The binder, an antibody Fv, covers a largely helical surface of a TusE/DsrC/DsvC family sulfur relay protein from Gammaproteobacteria, where hydrophobic side chains lie among acidic and basic ones. Every structure and binding effect described here is a computed estimate, and none has been measured.

Target sequence: MTTTLTLEQRKNLVDWMADRSVDTNIDSQERTYRKQVLDDLGETHLREMAVKEGIVLTNEHLGVIECLRDYFLEFGDAEKGRDLEDMLNEVFAGHGGRKYLWHLFPSGPVTQGMRIAGLPVPPHTGDKGFGTVR

Starting design: VH: QVQLQQPGTELVNPGASLKMSCKTSGYTFTTKSMHWVKQTPGQGLEWIGAILGKEDKTSYSQKFKGKATLTTDTSSSTAYMQLSSLTSEDSAVYYCARRNQTYFDYWGQGTSVTVSS VL: QIVLTQSPSSLAVSVGEKVTLSCKSSQSLFFMIMNQNSLAWYQQKSGRSPKLLLHWASTRDSGVPDRFTGSGSGTDFTLTISSVKAEDLAVYYCQQNFKRPPTFGGGTKLEIK

A model of the two together, with the target as the first chain:
Amino acid sequence: MTTTLTLEQRKNLVDWMADRSVDTNIDSQERTYRKQVLDDLGETHLREMAVKEGIVLTNEHLGVIECLRDYFLEFGDAEKGRDLEDMLNEVFAGHGGRKYLWHLFPSGPVTQGMRIAGLPVPPHTGDKGFGTVR
Amino acid sequence: QVQLQQPGTELVNPGASLKMSCKTSGYTFTTKSMHWVKQTPGQGLEWIGAILGKEDKTSYSQKFKGKATLTTDTSSSTAYMQLSSLTSEDSAVYYCARRNQTYFDYWGQGTSVTVSS
Amino acid sequence: QIVLTQSPSSLAVSVGEKVTLSCKSSQSLFFMIMNQNSLAWYQQKSGRSPKLLLHWASTRDSGVPDRFTGSGSGTDFTLTISSVKAEDLAVYYCQQNFKRPPTFGGGTKLEIK
């Protein structure tokens, strides 16, 4: 897979995970299986899901999708959508974080990003933005 | 120029508590977690725990839960570790170390703790 | 937790000799996100704190002389000093932070004859 994440963004993801209480890395057999499932979806899945989401895919979108897939492959399932949102905000802080991500994914970078990536949307993904969040 | 400053030597009585400092300079304190490592001749280097200053978020090795408590003072860019109920087994050199990605890029000079009778 | 086993435990060499230090991990340290192995090497001179030499198995930290090279992947790693200098007298440690908690090898003491 041609990388769409920069080295700095990959380092940011590693830093975020190293400082957070996140599940341990999944074992190599499970990772290999998960990677095969994602690879079998192929580019056709990405295009079909982007159409369903009303998004014209750019390399910037693919970078976010790759970040979500890399998280899934390295660290497993997120418990909450807020964790993925916080992770994305930090990884893409150099591009403007939340504002940048919501520009790319107007209905929610985690919700839309996970759907296009072929990944399960975590619980509480829509709980955010303009109200009290804790 | 990143620097981590620790007191050099602490002599303490058994049963007491000791709070040691790691004063940082040369970077934005809250952007990198601070880690603590114990060194003894028999056990080598052992990770104690970590704290992310801005979030005051802590993580501890199971061996050191209840023994070590990590805190910070972000206004002075200083991390602290408190060791409680000291015994001779706590005599060691204790380092603070800044984590970058998966490795420790800067280390304090270490605090040599001696628990005497 | 991941155990790192270093060998030899000590060795003595003459200035100018090549040395190779081993670090073996109880499980793979390959970090897919970085396409690299999460292993660091530290040099600790007597009475001083550890100093980072290499990270990601083979990447030298800034200012580290090029006579220090790292290699290996998965579970087997080496630190090579191509031409030892007197100032290289130290204990060398490997370290992983692929899985919590971070762990260190037992060290290799390098002595200069």

Numbering is sequential along each chain, and binder residues are marked heavy or light. At the start, heavy Ser33 and Arg99 engage target Asp19, and Arg99 also pairs with target Asp15. The light CDR1 loop lies across target Leu7, Arg10, Lys11, Leu13, Val14 and the helix bearing Glu74. This design is the first lead.

The light Phe31→Trp/Lys99→Arg/Arg100→Trp form is predicted to grip the target far less tightly. In the lead, light Phe31 rests against target Glu74 and Phe75, while the two CDR3 residues contribute little contact. The variant cannot be placed reliably on the target. The tryptophans may be too bulky, but the three effects cannot be separated.

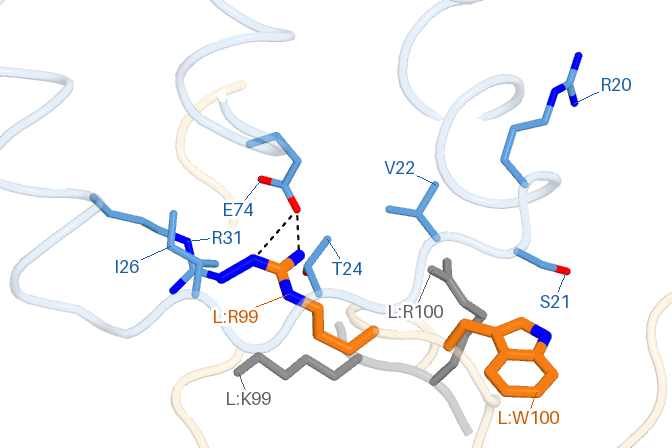
Light Arg100→Trp and Lys99→Arg near target Arg20, Ser21, Arg31 and Glu74, with old side chains gray, new ones orange and target residues blue. These views use one predicted model apiece and draw its polar contacts as dashes; some don't hold up in repeat predictions, and the text doesn't count them.

With heavy Leu52→Pro/Lys57→Phe and light Phe98→Arg, predicted binding goes up. In heavy CDR2, Phe57 lies against target Asp19 and Arg20, removing a lysine that sat close to the like-charged arginine, while position 52 remains marginal. In light CDR3, Arg98 turns a glancing contact with target Glu74 into a salt bridge, despite nearby target Arg31. Better charge matching plausibly explains the gain, and all three mutations pass into the current lead.

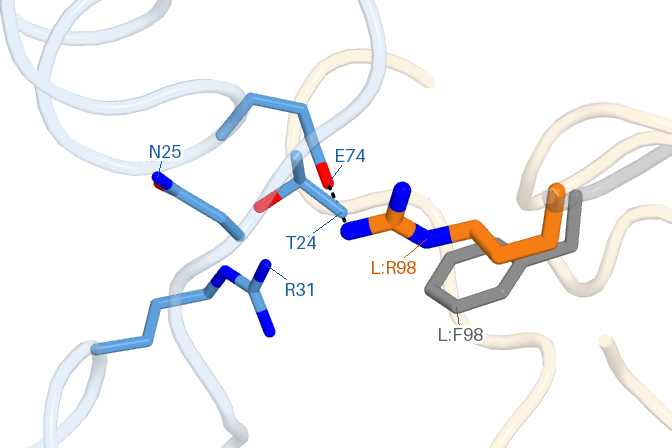
Light Phe98→Arg with target Thr24, Asn25, Arg31 and Glu74.

Against the current lead, heavy Ser33→Glu/Phe57→Tyr with light Ile33→Phe is predicted to give a much poorer binder. No dependable complex emerges. Heavy Ser33 hydrogen-bonds to target Asp19, so glutamate would bring like charges together. Light Ile33 fits among target Arg10, Leu13, Asp70 and Glu74, where a ring may not. Either could be responsible, as could the hydroxyl added at heavy 57.

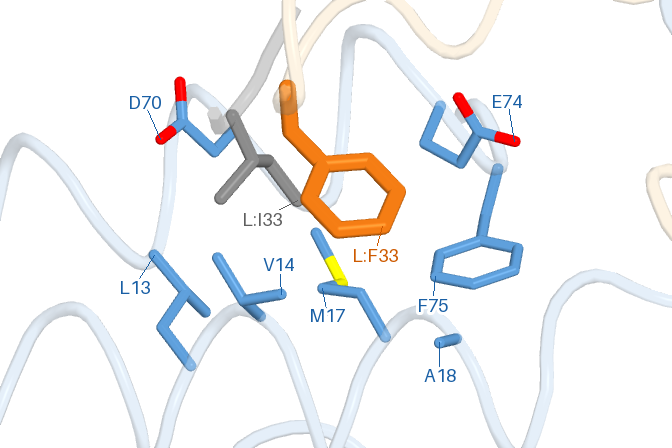
Light Ile33→Phe with target Leu13, Val14, Met17, Asp70 and Glu74.

The light Met34→Trp variant's affinity is estimated to be far below that of the current lead. This CDR1 methionine lies along target Leu7, Arg10, Lys11 and Val14, and its replacement alone leaves the binding mode uncertain. A flexible chain can follow that helical surface in a way that a broad, rigid indole probably cannot.

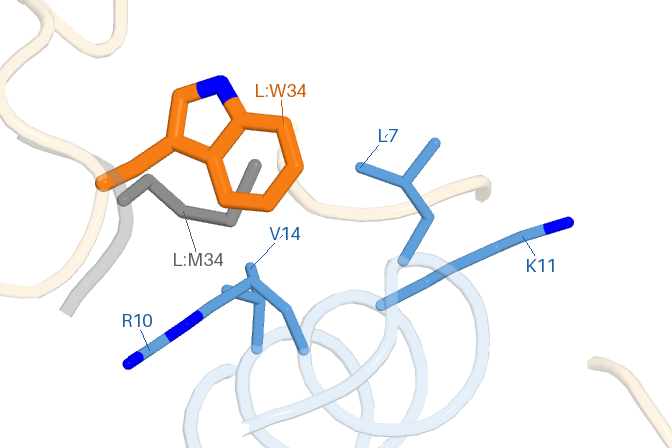
Light Met34→Trp with target Leu7, Arg10, Lys11 and Val14.

For heavy Gln101→Arg, the modelled interface binds much worse. The CDR3 glutamine touches target Lys11 and makes a backbone hydrogen bond with target Asp15. Arginine forms a salt bridge with Asp15, but loses that hydrogen bond and brings positive charge beside Lys11. These costs apparently outweigh both the ion pair and a new contact between light Phe31 and target Met17.

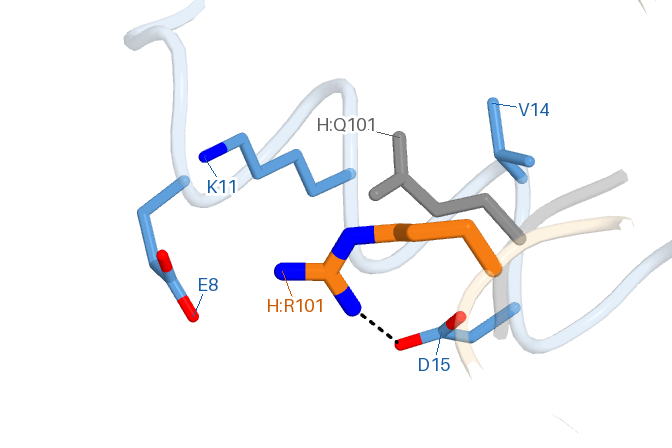
Heavy Gln101→Arg with target Glu8, Lys11, Val14 and Asp15.

The light Arg98→Pro form is expected to hold the target less tightly. Proline touches target Ala18, and light Phe31 gains contact with target Val14, but the salt bridge to target Glu74 is gone. This single change suggests that the bridge is worth its proximity to target Arg31, although proline may also alter the loop.

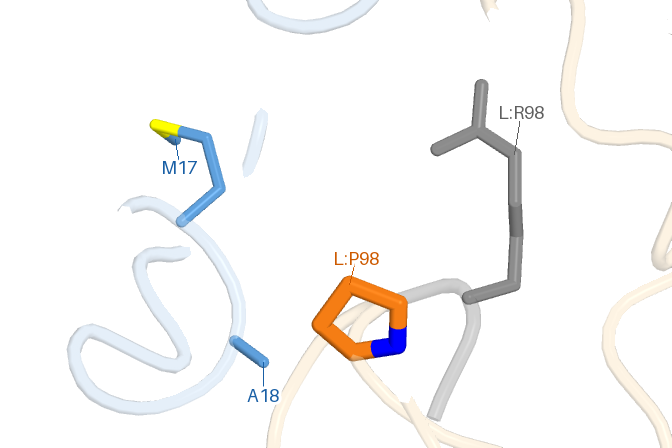
Light Arg98→Pro with target Met17 and Ala18, the old binder laid onto the new pose.

With light Phe31→Tyr/Met32→Lys/Ile33→Tyr, predicted binding falls sharply. In the lead, these CDR1 residues cover target Leu13, Leu73, Glu74 and Phe75 and make backbone hydrogen bonds with target Arg10 and Glu74. The variant has no well-defined position on the target. Added bulk and charge may disrupt a close-fitting loop, though no one mutation can be blamed.

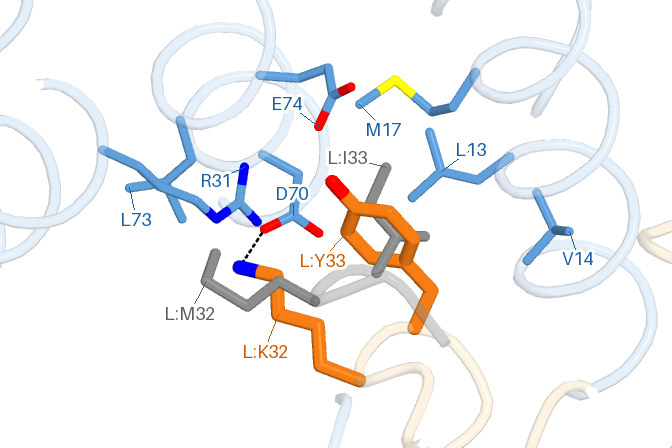
Light Ile33→Tyr and Met32→Lys with target Leu13, Val14, Asp70, Leu73 and Glu74.

Relative to the current lead, light Phe31→His is predicted to make a better binder. Histidine gives up the contacts with target Glu74 and Phe75 and only grazes target Val14. Light Met32 and Ile33 lose their backbone hydrogen bonds with Glu74 but reach target Thr32 and Val14, respectively, and heavy Lys32 gains a salt bridge to target Asp15. The smaller, more polar ring may let the interface settle differently, since its own contacts do not explain the gain. His31 is carried forward.

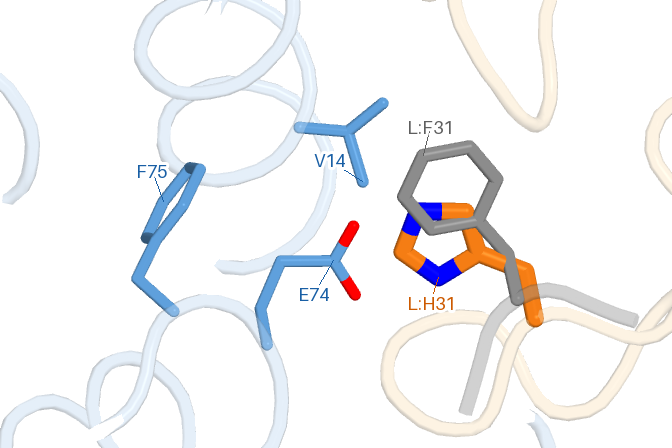
Light Phe31→His with target Val14, Glu74 and Phe75.

The variant combining heavy Lys32→Arg with light Met32→Ser/Asn35→Asp has an estimated affinity close to that of the current lead. Heavy Arg32 preserves the salt bridge to target Asp15. Light Ser32 drops the methionine's contacts with target Arg31 and Thr32, and light 35 has no persistent partner in either form. The lost contacts therefore seem dispensable, unless another change offsets them. The lead is retained.

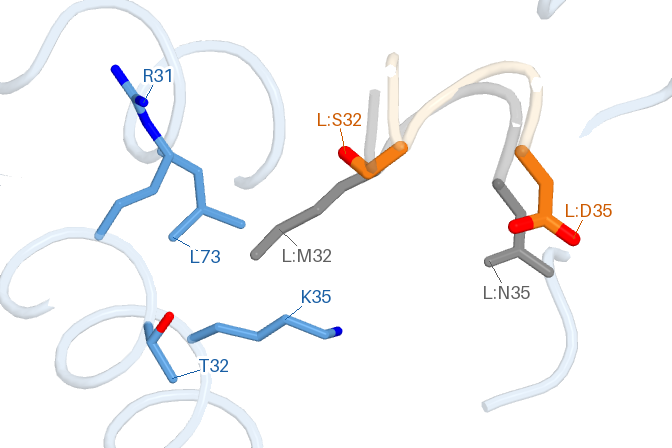
Light Met32→Ser and Asn35→Asp with target Arg31, Thr32, Lys35 and Leu73.

For heavy Lys32→Arg/Pro52→Leu with light Lys99→Arg, the interface is computed to bind worse. Heavy 32 again keeps its bridge to target Asp15, and heavy 52 makes no lasting contact either way. Light Lys99 only brushes target Asp23 and Thr24, whereas arginine reaches target Glu74 and the Ile26 backbone, close to the like-charged target Arg31. Light Met32 loses target Thr32. These mixed changes do not clearly account for the decline.

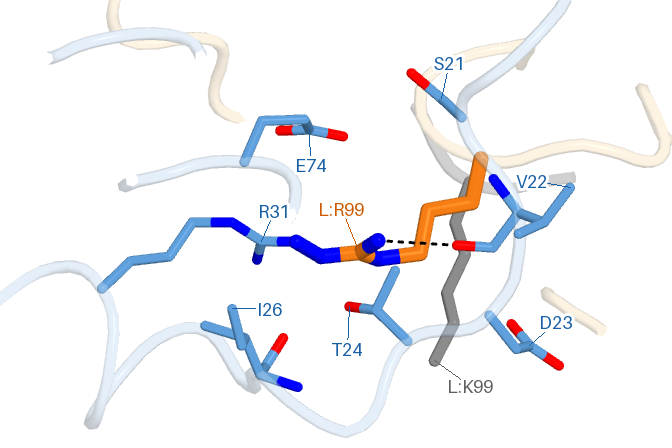
Light Lys99→Arg with target Asp23, Thr24, Ile26, Arg31 and Glu74.

The form carrying heavy Lys32→Pro and light Met34→Gln/Trp56→Phe is predicted to grip far less tightly. Its placement is unresolved. Proline cannot supply the salt bridge to target Asp15, and both light mutations alter residues that cover target Val14, one becoming more polar and the other smaller. Weaker hydrophobic contact there is a possible contributor.

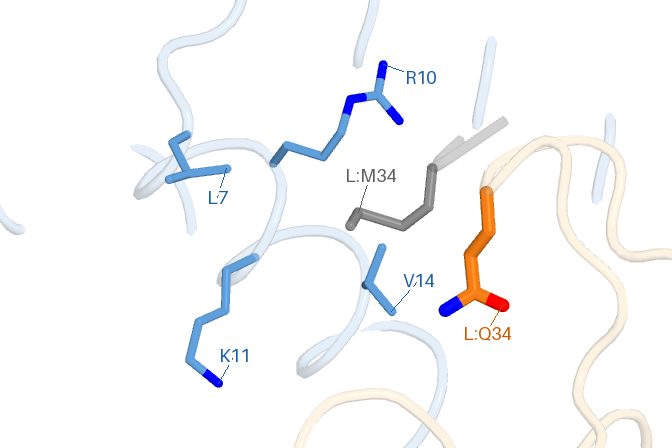
Light Met34→Gln with target Leu7, Arg10, Lys11 and Val14.

With heavy Arg99→Lys and light Lys99→Arg/Arg100→Leu, predicted binding rises. Heavy Lys99 keeps the arginine's salt bridges to target Asp15 and Asp19, and light Arg99 pairs with target Glu74 while touching Asp23. Light Arg100 met only target Ala18 and Ser21, whereas leucine lies along target Asp19 to Val22 and forms main-chain hydrogen bonds with Ser21 and Asp23. Light Gln1 also reaches target Asp23, although heavy Lys32 loses its bridge. The closer fit to this target loop is a likely source of the gain, but no mutation is tested alone. All three enter the current lead.

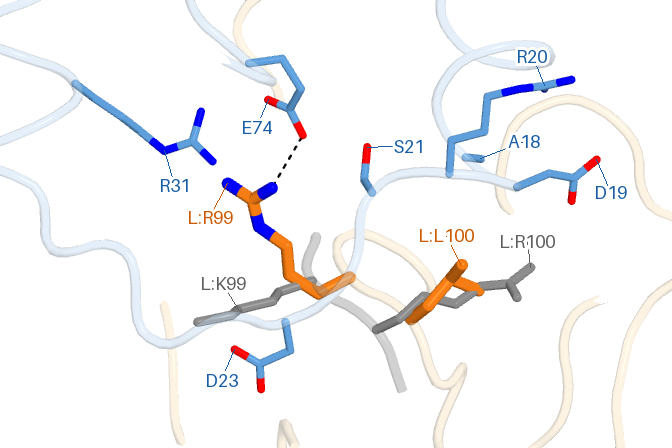
Light Arg100→Leu and Lys99→Arg with target Asp19, Arg20, Ser21, Asp23, Arg31 and Glu74.

Against the current lead, heavy Ser33→Leu/Gln101→Val with light Arg98→Lys is predicted to leave a far poorer binder. No trustworthy arrangement is found. Leucine cannot reproduce the serine's hydrogen bond to target Asp19, and valine puts a branched, nonpolar group beside target Lys11 and Asp15. Lysine keeps the charge facing target Glu74 but has less reach. Their individual costs remain unknown.

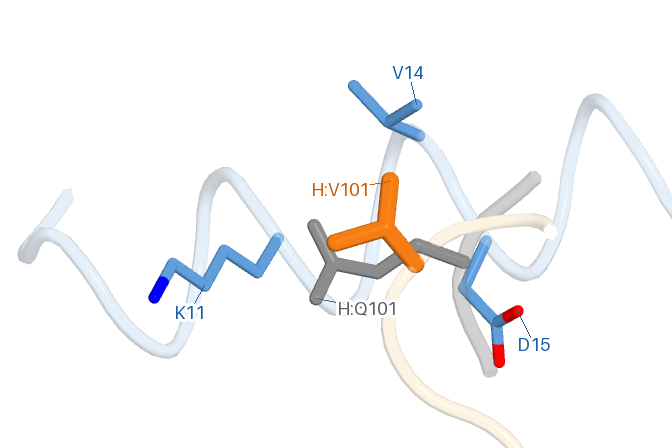
Heavy Gln101→Val with target Lys11, Val14 and Asp15.

Affinity of the light Ile33→Leu/Arg98→Tyr/Leu100→Trp variant is estimated to be much lower than the current lead's. The mutations reshape the side chain against target Leu13 and Val14, remove a charge paired with target Glu74, and enlarge the residue lining the target Ser21 loop. The resulting complex is too uncertain to show which matters most.

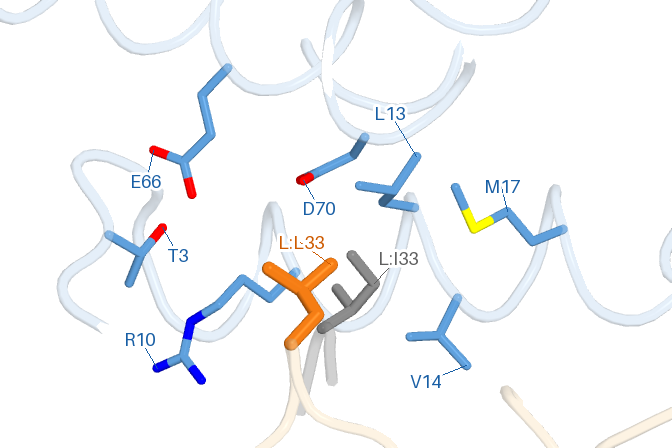
Light Ile33→Leu with target Arg10, Leu13, Val14 and Asp70, the variant laid onto the earlier design's pose.

For heavy Lys99→Arg/Thr102→Gly with light Arg99→Ala, the modelled interface binds far worse. Heavy Arg99 keeps target Asp19 but loses Asp15, which instead makes a backbone hydrogen bond with heavy Gly102. Light Ala99 gives up target Glu74 and Asp23, and the light CDR1 contacts rearrange. Lost ion pairs are a plausible cause. Arginine at heavy 99 reaches both aspartates in earlier leads, so its behavior here probably depends on the accompanying changes.

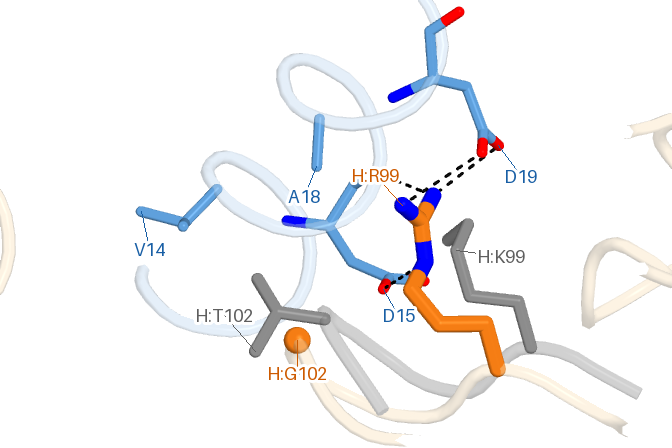
Heavy Lys99→Arg and Thr102→Gly with target Val14, Asp15, Ala18 and Asp19.

The form with heavy Lys99→Gln/Gln101→Leu and light Ile33→Val is expected to hold the target far more weakly. It does not settle into a credible complex. Glutamine removes the positive charge between target Asp15 and Asp19, leucine makes a nearby polar site hydrophobic, and valine shortens the side chain against target Leu13 and Val14. The lost charge is a reasonable suspect, but is not isolated.

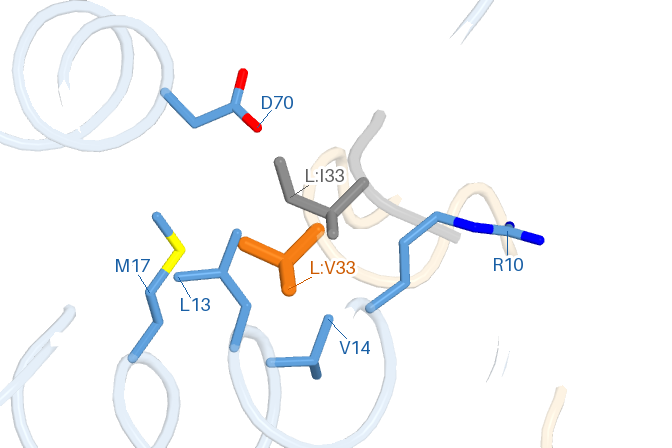
Light Ile33→Val with target Arg10, Leu13, Val14 and Asp70, the variant laid onto the earlier design's pose.

With light His31→Tyr/Arg98→Trp/Leu100→His, predicted binding drops steeply. The binder shifts on the target, although Tyr31 still touches target Val14. Trp98 lies against target Arg31 without the bridge to Glu74, and His100 only skims target Ser21, losing the main-chain hydrogen bonds. Light Gln1 and Arg99 also release target Asp23, which suggests that the hold on this loop has loosened.

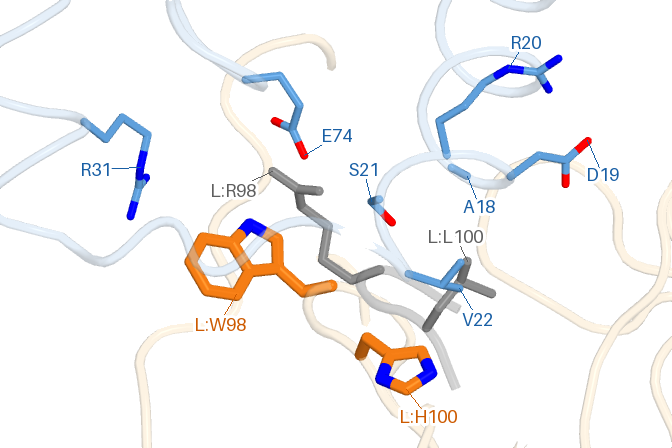
Light Leu100→His and Arg98→Trp with target Asp19, Arg20, Ser21, Val22, Arg31 and Glu74.

The best design overall carries heavy Leu52→Pro/Lys57→Phe/Arg99→Lys and light Phe31→His/Phe98→Arg/Lys99→Arg/Arg100→Leu. It is predicted to bind far better than the starting design, with a confidently modelled interface.

Final design: VH: QVQLQQPGTELVNPGASLKMSCKTSGYTFTTKSMHWVKQTPGQGLEWIGAIPGKEDFTSYSQKFKGKATLTTDTSSSTAYMQLSSLTSEDSAVYYCARKNQTYFDYWGQGTSVTVSS VL: QIVLTQSPSSLAVSVGEKVTLSCKSSQSLFHMIMNQNSLAWYQQKSGRSPKLLLHWASTRDSGVPDRFTGSGSGTDFTLTISSVKAEDLAVYYCQQNRRLPPTFGGGTKLEIK

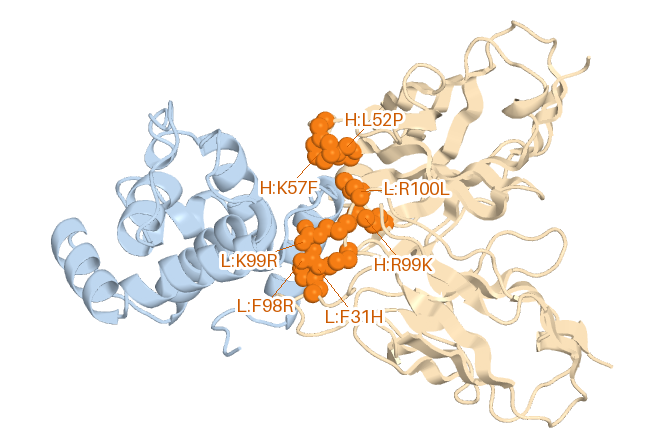
The whole final complex, with the target pale blue, the binder pale orange and side chains that differ from the start as orange spheres.

The predictions favor a binder that meets this target's acidic residues with well-placed positive or polar groups. Target Asp15 and Asp19 take a basic side chain at heavy 99, supported by hydrogen bonds to Asp19 from heavy Ser33 and His35, while target Glu74 takes arginines at light 98 and 99. Neutral residues are favored beside target Lys11 and Arg20, namely glutamine at heavy 101 and phenylalanine at heavy 57. The patch around target Val14 suits light Ile33, Met34 and Trp56, with a compact histidine at light 31, and leucine at light 100 fits the target loop around Ser21.

The clearest changes to avoid, each tested alone, are tryptophan at light 34, arginine at heavy 101 and proline at light 98. Aromatic rings at light 33 or 100, larger rings at light 31 and replacements of heavy Ser33 also accompany poor predictions, though only in combination with other mutations.